Student: The target is bacterial 5-hydroxyisourate hydrolase: MGLSTHILDLVTGMPAKGVKVSLSIDGEPAGESVTNDDGRCTDLLGARPLKAGVYRLVFHAGDYLGRSDEPPFFDVIPIDFTVTDTERHYHVPLLLSPFGYSTYRGS

The starting nanobody, numbered sequentially along its chain, is: QVQLQESGGGLVQAGGSLRLSCAASERLDSIYTMGWFRQGPGKEREFAAAIELRGGYTYYADSVKGRFTISRDNDKNTVYLQMNSLKPDDTAVYYCAAIVLEPGSSGGGYGFYRYWGQGTQVTVSS

A model of the two together, with the target as the first chain:
């Protein structure tokens, strides 16, 4: 499909399962999914074609990070990016640890 | 292409201490996370401790919390595992491992730890 993500736990080295991810396009809700056993969402758009616009992925990481009795430092992590070439796939993973995260445009 | 070399393993009596070292072939600031894993006789390899090198945050498995301390020396490109109050159940081969953020990385289990040392034996006698 045209948009995917992958959440990677940088403490354990394992994929982050069960994290809710929501998508909006140009400010309008467009999809919602939960990461699978491999830490991936590949169904955020479903069968819809990729369209140009400003995309926002919101990673609801707080429940995942706060599995202990302590509240998590990060809860909601929004990532904005621009789609212009609608004929390519966009992979936007989240590299996640309790006190830091990174994202990038993957392959 | 990070090469990791563990040292400091050996035989120790219960209640004793050992300090493991893991020397990296790259500067530590090029490594995201360094971790220690262990594999006891007849057991699967398990996470023991990790240090996030950017922020210095440390993480421990419940079985070692309060007894083990992970630390680093940036000048020596080395990460240490101080193991106190050792028990026979701590007997294992201890592995140092590293996460380096690279394009195209993937895997199951501990797959984002792509670089591993050869292991050092720790034996705790009763």
């Amino acid at each position: 499909m045209g948009l995917s993500t992958h959440i990677l736990d940088l403490v354990t080295g394992m994929p982050a399962k069960g994290v809710k991810v929501s998508l909006s396009i140009d400010g309008e809700p467009a999809g919602e999914s939960v990461t699978n056993d491999d830490g991936r969402c590949t169904d955020l758009l479903g069968a819809r074609p990729l369209k140009a616009g400003v995309y926002r992925l919101v990673f609801h990481a707080g429940d995942y990070l706060g599995r202990s009795d302590e509240p998590p430092f990060f809860d909601v992590i929004p990532i904005d990016f621009t789609v212009t070439d609608t004929e390519r796939h966009y992979h936007v993973p989240l590299l996640l640890s309790p006190f830091g995260y990174s994202t990038y445009r993957g392959s | 292409q990070v090469q990791l070399q563990e040292s400091g393993g050996g035989l120790v009596q219960a209640g004793g201490s050992l300090r493991l070292s893991c020397a990296a072939s790259e500067r530590l600031d090029s490594i995201y996370t360094m971790g220690w894993f262990r594999q006891g006789p007849g057991k699967e390899r398990e996470f023991a401790a990790a240090i996030e090198l950017r922020g210095g945050y440390t993480y421990y498995a419940d079985s070692v919390k309060g007894r083990f301390t992970i630390s680093r020396d940036n000048d020596k490109n080395t990460v240490y595992l101080q193991m106190n109050s050792l028990k026979p159940d701590d007997t294992a081969v201890y592995y140092c491992a590293a996460i380096v953020l690279e394009p195209g990385s993937s895997g199951g289990g501990y797959g984002f730890y792509r670089y591993w040392g050869q292991g050092t034996q720790v034996t705790v006698s009763s």

All structures and outcomes here are computed predictions, not assay measurements. What does E52P do in the binder's CDR2?

Tutor: The starting design has no reliable placement on the target, so E52 has no known partners. The mutant is a poorer predicted binder and is set aside. It cannot be placed either, so contacts do not explain the drop.

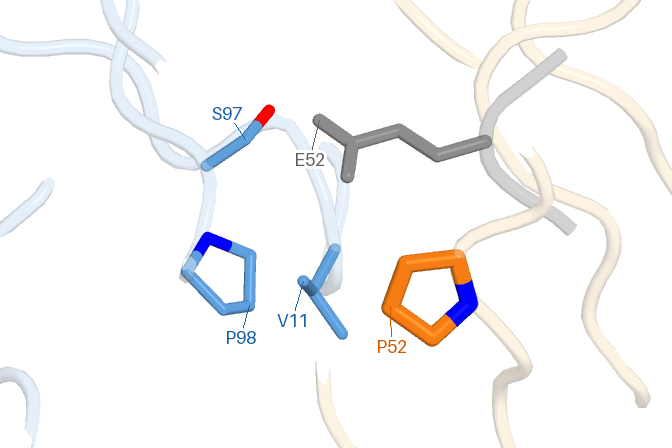
E52P near target V11, S97 and P98, with the old side chain gray, the new one orange and target residues blue. In every panel, a dashed line is a polar contact in that particular model; the description keeps to bonds found in a majority of the models.

Student: What about Y59F+S106G, in CDR2 and CDR3?

Tutor: Neither old residue has contacts we can trust. Predicted binding is about the same and the pose remains uncertain, so the starting design is still the parent sequence.

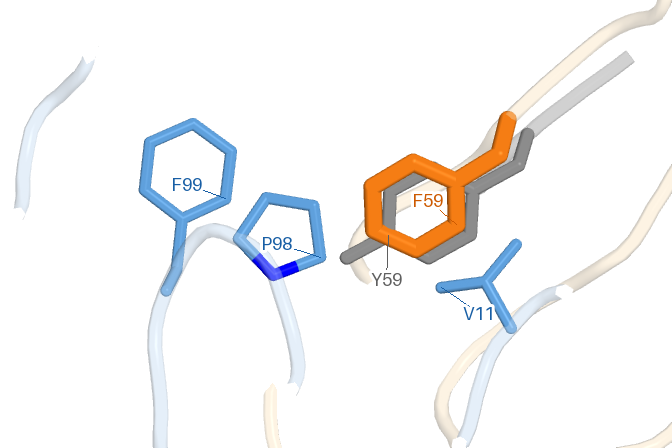
Y59F with target V11, P98 and F99.

Student: And S106T alone?

Tutor: Again, the serine has no assignable partners. Threonine, which adds a methyl group, leaves expected binding essentially unchanged and the pose unresolved. It is not kept.

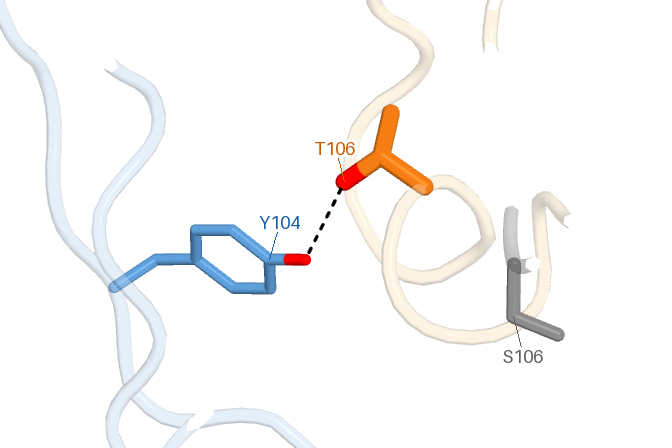
S106T near target Y104, with the old binder overlaid on the new pose.

Student: How does S105I+Y110R, both in CDR3, fare?

Tutor: From two residues with no dependable contacts, this gives a design expected to be a stronger binder, and it becomes the parent sequence. A credible pose now appears: I105 rests against target L8, and R110 forms a salt bridge with target D38. A hydrophobic contact and a matched pair of charges plausibly anchor the loop, though their contributions cannot be separated.

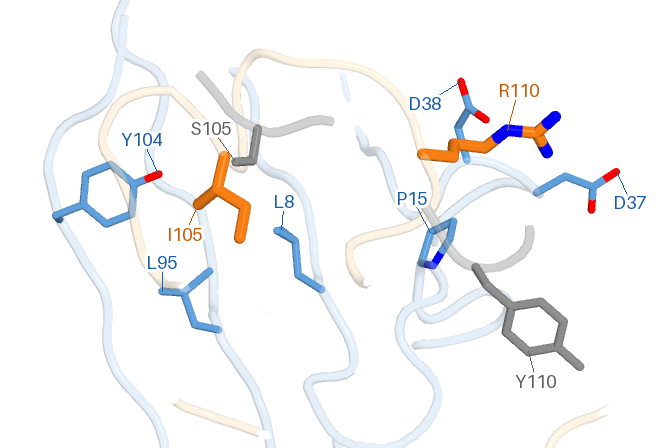
S105I+Y110R with target L8, P15, D37 and D38, the old binder overlaid on the new pose.

Student: What happens with L28I+G108E?

Tutor: L28, in CDR1, has no consistent contact, and G108, in CDR3, only grazes target R40. Predicted binding holds level, and the parent sequence stays. I28 still finds no partner, and E108 merely brushes R40, with no salt bridge despite the opposite charges. Both positions seem peripheral.

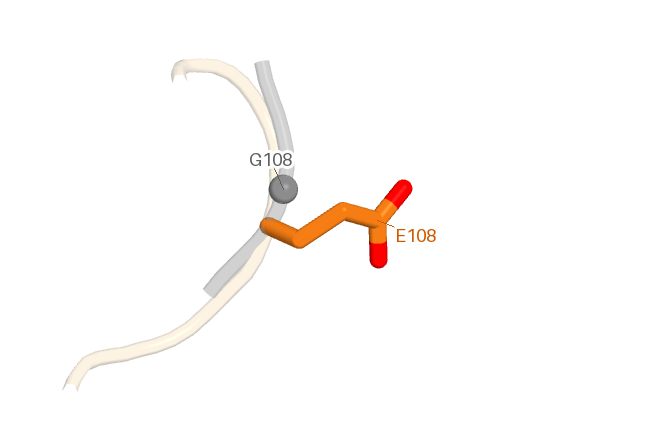
G108E, with no target residue near enough to draw.

Student: And Y32V+F112M?

Tutor: Y32, in CDR1, lies against target L10 and hydrogen-bonds to target S97. F112, in CDR3, nestles among target H6, L8, G13, M14 and P15, with a backbone-to-backbone hydrogen bond to G13. The design is a comparable predicted binder and is not adopted.

V32 keeps L10 but loses S97. M112 keeps the backbone bond and touches target L8, L10 and G13. Elsewhere, binder L101 leaves target L10, and binder S106 loses a hydrogen bond to target H6. Both replacements are hydrophobic, which may preserve enough packing to compensate.

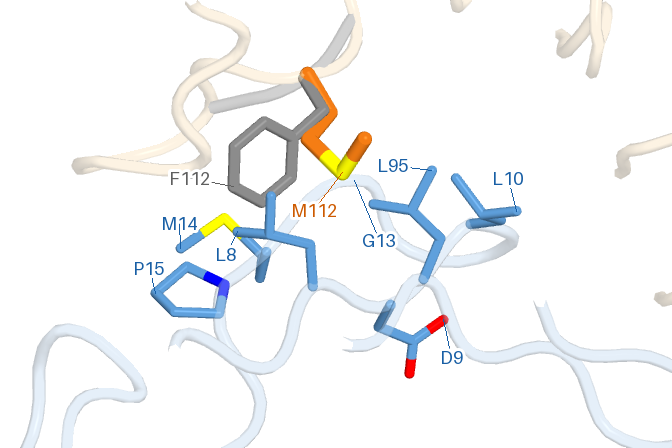
F112M among target L8, L10, G13, M14 and P15.

Student: What does E52Y+Y113R do?

Tutor: In the parent sequence, E52 hydrogen-bonds to target S97. Y113, in CDR3, lies along target V11, T12 and G13 and hydrogen-bonds to the V11 backbone. The result is a far poorer predicted binder, with no trustworthy pose, and is dropped. Tyrosine may be too bulky at 52, or arginine may be a poor substitute for the ring at 113.

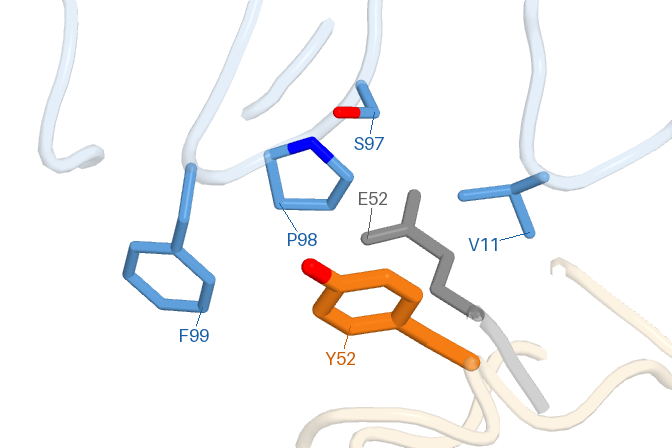
E52Y beside target V11, S97, P98 and F99.

Student: How about S106R+G108V?

Tutor: S106 hydrogen-bonds to target H6 and H91, bonds through its backbone to target H6 and Y104, and touches target L8 and P93. G108 skims target R40. This design is expected to be a much weaker binder, so the parent sequence stands. It can no longer be placed reliably. Arginine may not fit the serine's small polar site, and valine could also restrict the loop's shape.

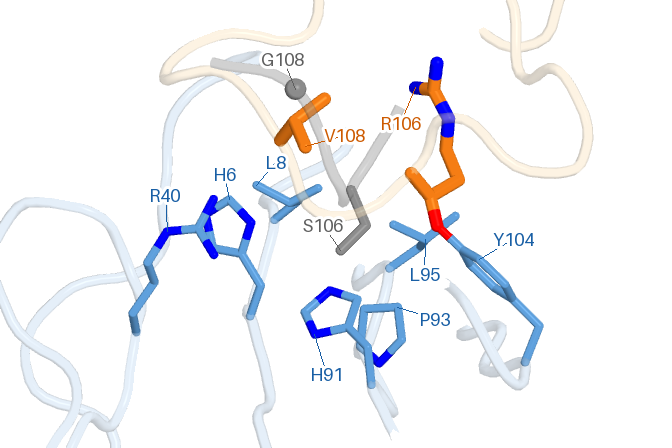
S106R+G108V with target H6, L8, R40, H91 and Y104.

Student: What about G107Q, in the same loop?

Tutor: Binder G107 makes no lasting contact. With glutamine the design is a better predicted binder, and it becomes the parent sequence. Q107 only just reaches the target's S107, while binder S106 loses its packing against target L8, so the contacts do not account for the gain.

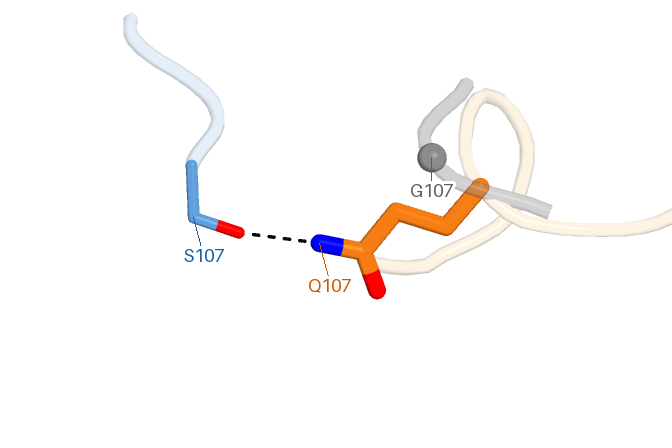
Binder mutation G107Q beside target S107.

Student: What comes of Y32L+G111N?

Tutor: Y32 still touches target L10 and bonds to target S97, while G111, in CDR3, lightly brushes target G13 and M14. The pair is expected to make a stronger binder and is carried into the parent sequence.

L32 retains L10 without the hydrogen bond, and N111 settles against M14. Binder L101 loses target L10 and L95, and binder S106 loses target P93. Leucine may suit the hydrophobic L10, and asparagine may fill space that glycine leaves empty, but neither can be credited alone.

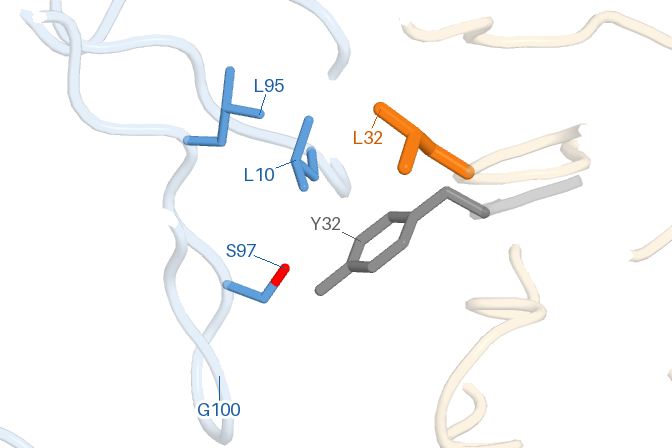
Y32L with target L10, L95 and S97.

Student: And F112M+Y113T?

Tutor: F112 occupies the patch formed by target H6, L8 and G13 through P15, and Y113 covers target V11 through G13. This is a much poorer predicted binder and is not kept.

The pose shifts: M112 holds only L8, T113 has no stable partner, and binder I105 and S106 lose target L8 and H6, respectively. New contacts from binder F37, I99 and R110 to target T12, G13 and Y104, in that order, do not compensate. Since F112M is tolerated alongside Y32V, losing Y113 is the likelier cause, although the surrounding sequence differs.

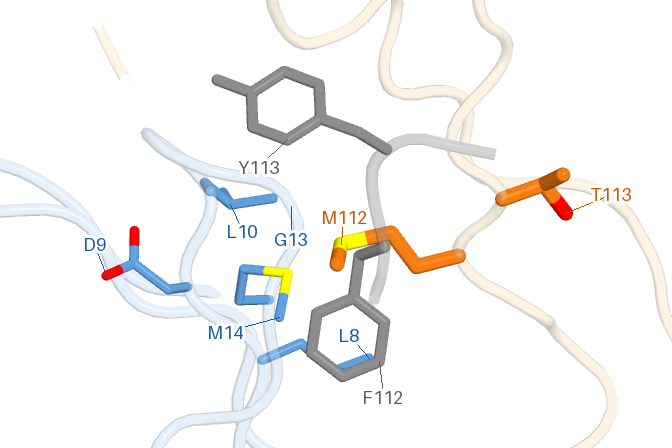
F112M+Y113T near target L8, G13 and M14, with the old binder overlaid on the new pose.

Student: What does F112K do by itself?

Tutor: It replaces the same ring, which lies on target H6, L8, G13, M14 and P15. A far weaker binder is expected, and the parent sequence is unchanged. K112 keeps L8 and the backbone bond to G13, but the other packing disappears, as does a hydrogen bond from binder S106 to target H6. This largely nonpolar patch probably accepts phenylalanine or methionine more readily than a charged side chain.

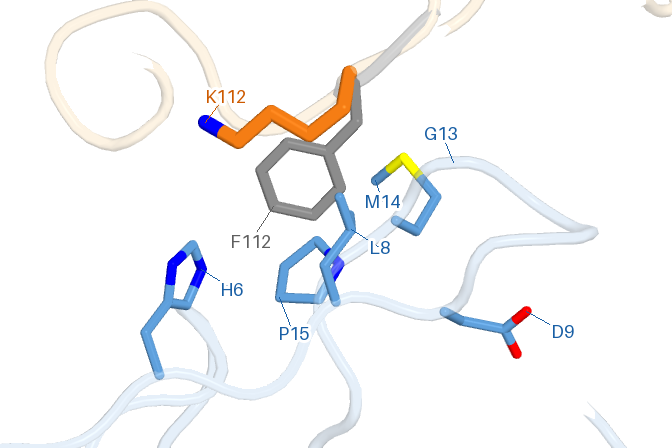
F112K among target H6, L8, G13, M14 and P15.

Student: How does T33M+Y59I turn out?

Tutor: T33, in CDR1, hydrogen-bonds to the backbone of target L10, and Y59 leans on target V11 and P98. Predicted binding falls sharply, and both mutations are discarded. M33 touches L10 without the bond, and I59 reaches only V11. Binder Y57 picks up P98, but binder Y113 loses its bond to the V11 backbone. The cost may lie in those lost hydrogen bonds, the missing ring at 59, or both.

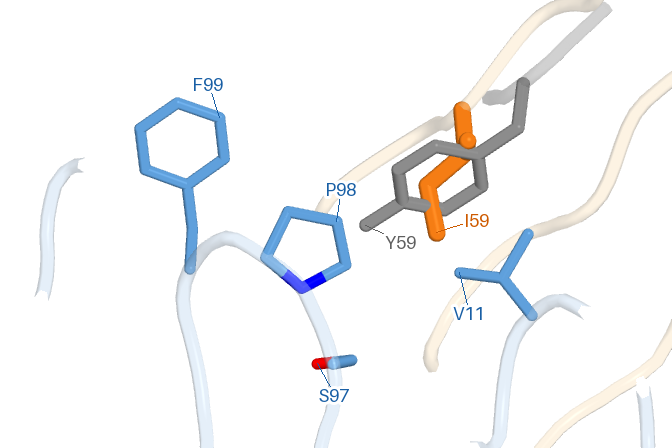
Y59I beside target V11, S97, P98 and F99.

Student: What about E52N+Y57K, both in CDR2?

Tutor: E52 bonds to target S97, and Y57 sits against target F99. The design is expected to be a much weaker binder and is not retained. With no dependable pose, the reason is a guess: lysine gives up an aromatic pairing, and the shorter, neutral asparagine may miss S97.

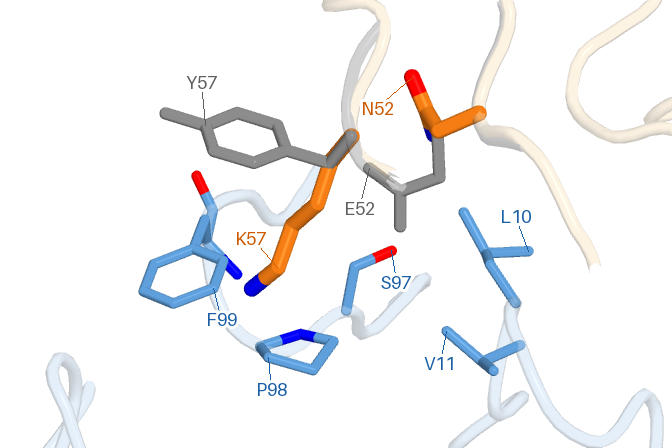
E52N+Y57K overlaid on the earlier design's pose, near target S97, P98 and F99.

Student: And S106R+F112Y?

Tutor: S106 now bonds to target H6 and H91, and through its backbone to target H6 and R40. F112 fills its usual patch around target L8 and G13. The design is a poorer predicted binder, so the parent sequence remains.

R106 loses those bonds and only grazes target R40 and S107. Y112 gains a hydrogen bond to H6 and keeps L8 and G13, but leaves target M14 and P15. Binder R110 also loses target P15 and its bond to the target D37 backbone. Both designs containing S106R decline, which casts suspicion on it without isolating it.

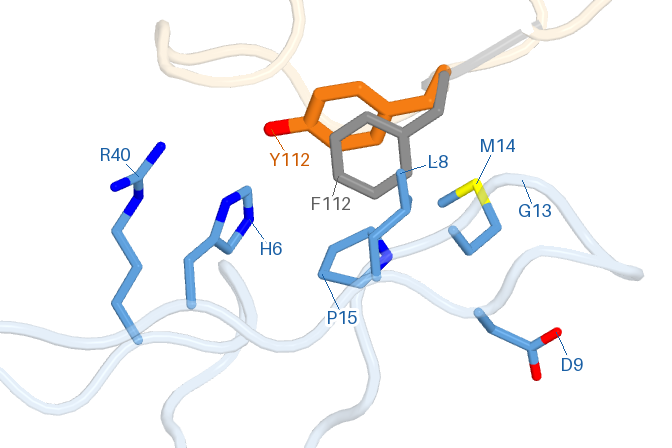
F112Y with target H6, L8, G13, M14 and P15.

Student: What happens with T33Y+I105L?

Tutor: T33 bonds to the backbone of target L10, and I105 presses against target L8. The outcome is a far poorer predicted binder with no reliable placement, and it is dropped. Tyrosine may crowd the threonine's site, or leucine's different branching may fit L8 less well.

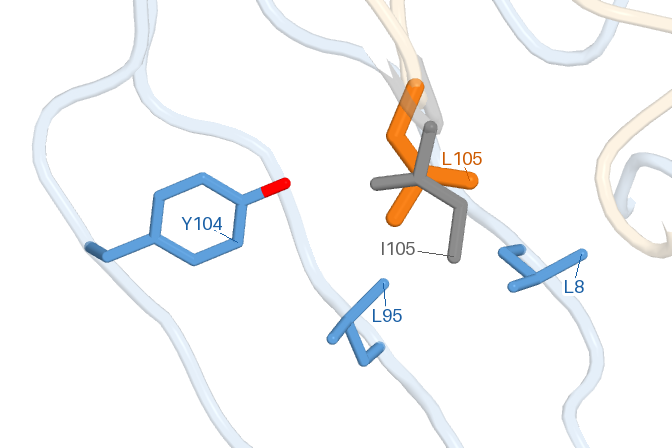
I105L near target L8, L95 and Y104.

Student: Which design is best overall?

Tutor: The one carrying Y32L+S105I+G107Q+Y110R+G111N. It is expected to be a far stronger binder than the start, with moderate confidence in its modelled interface. Its sequence is: QVQLQESGGGLVQAGGSLRLSCAASERLDSILTMGWFRQGPGKEREFAAAIELRGGYTYYADSVKGRFTISRDNDKNTVYLQMNSLKPDDTAVYYCAAIVLEPGISQGGRNFYRYWGQGTQVTVSS

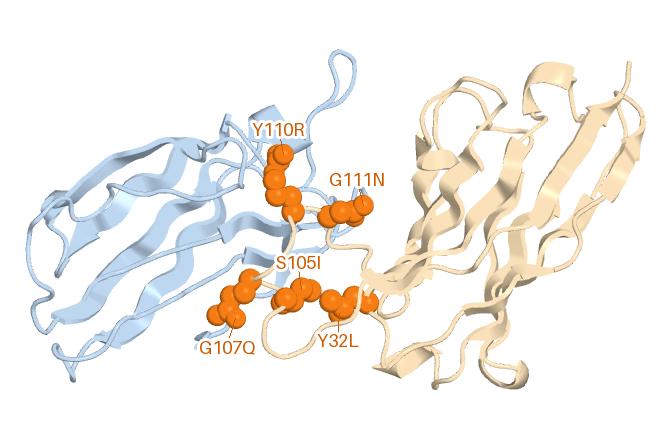
The whole final complex, with the target pale blue, the binder pale orange and side chains that differ from the start as orange spheres.

Student: So what does this target want from a binder?

Tutor: The predictions favor a CDR3 that covers the target stretch from H6 to P15. That means a hydrophobic residue at binder 112, with phenylalanine the best supported, tyrosine at 113 along target V11 through G13, and isoleucine at 105 on target L8. Around these sit polar binder residues: the small S106 bonding to target H6 and H91, R110 pairing with target D38, and N111 against target M14.

In the other loops, they favor binder L32 and the T33 hydroxyl at target L10, E52 at target S97, and the aromatic Y57 and Y59 over target F99, P98 and V11. They argue most directly against lysine at 112. Bulky replacements at 33 and 106, changes to E52, and removal of the rings at 57, 59 or 113 also look unfavorable, though that evidence comes mostly from paired mutations.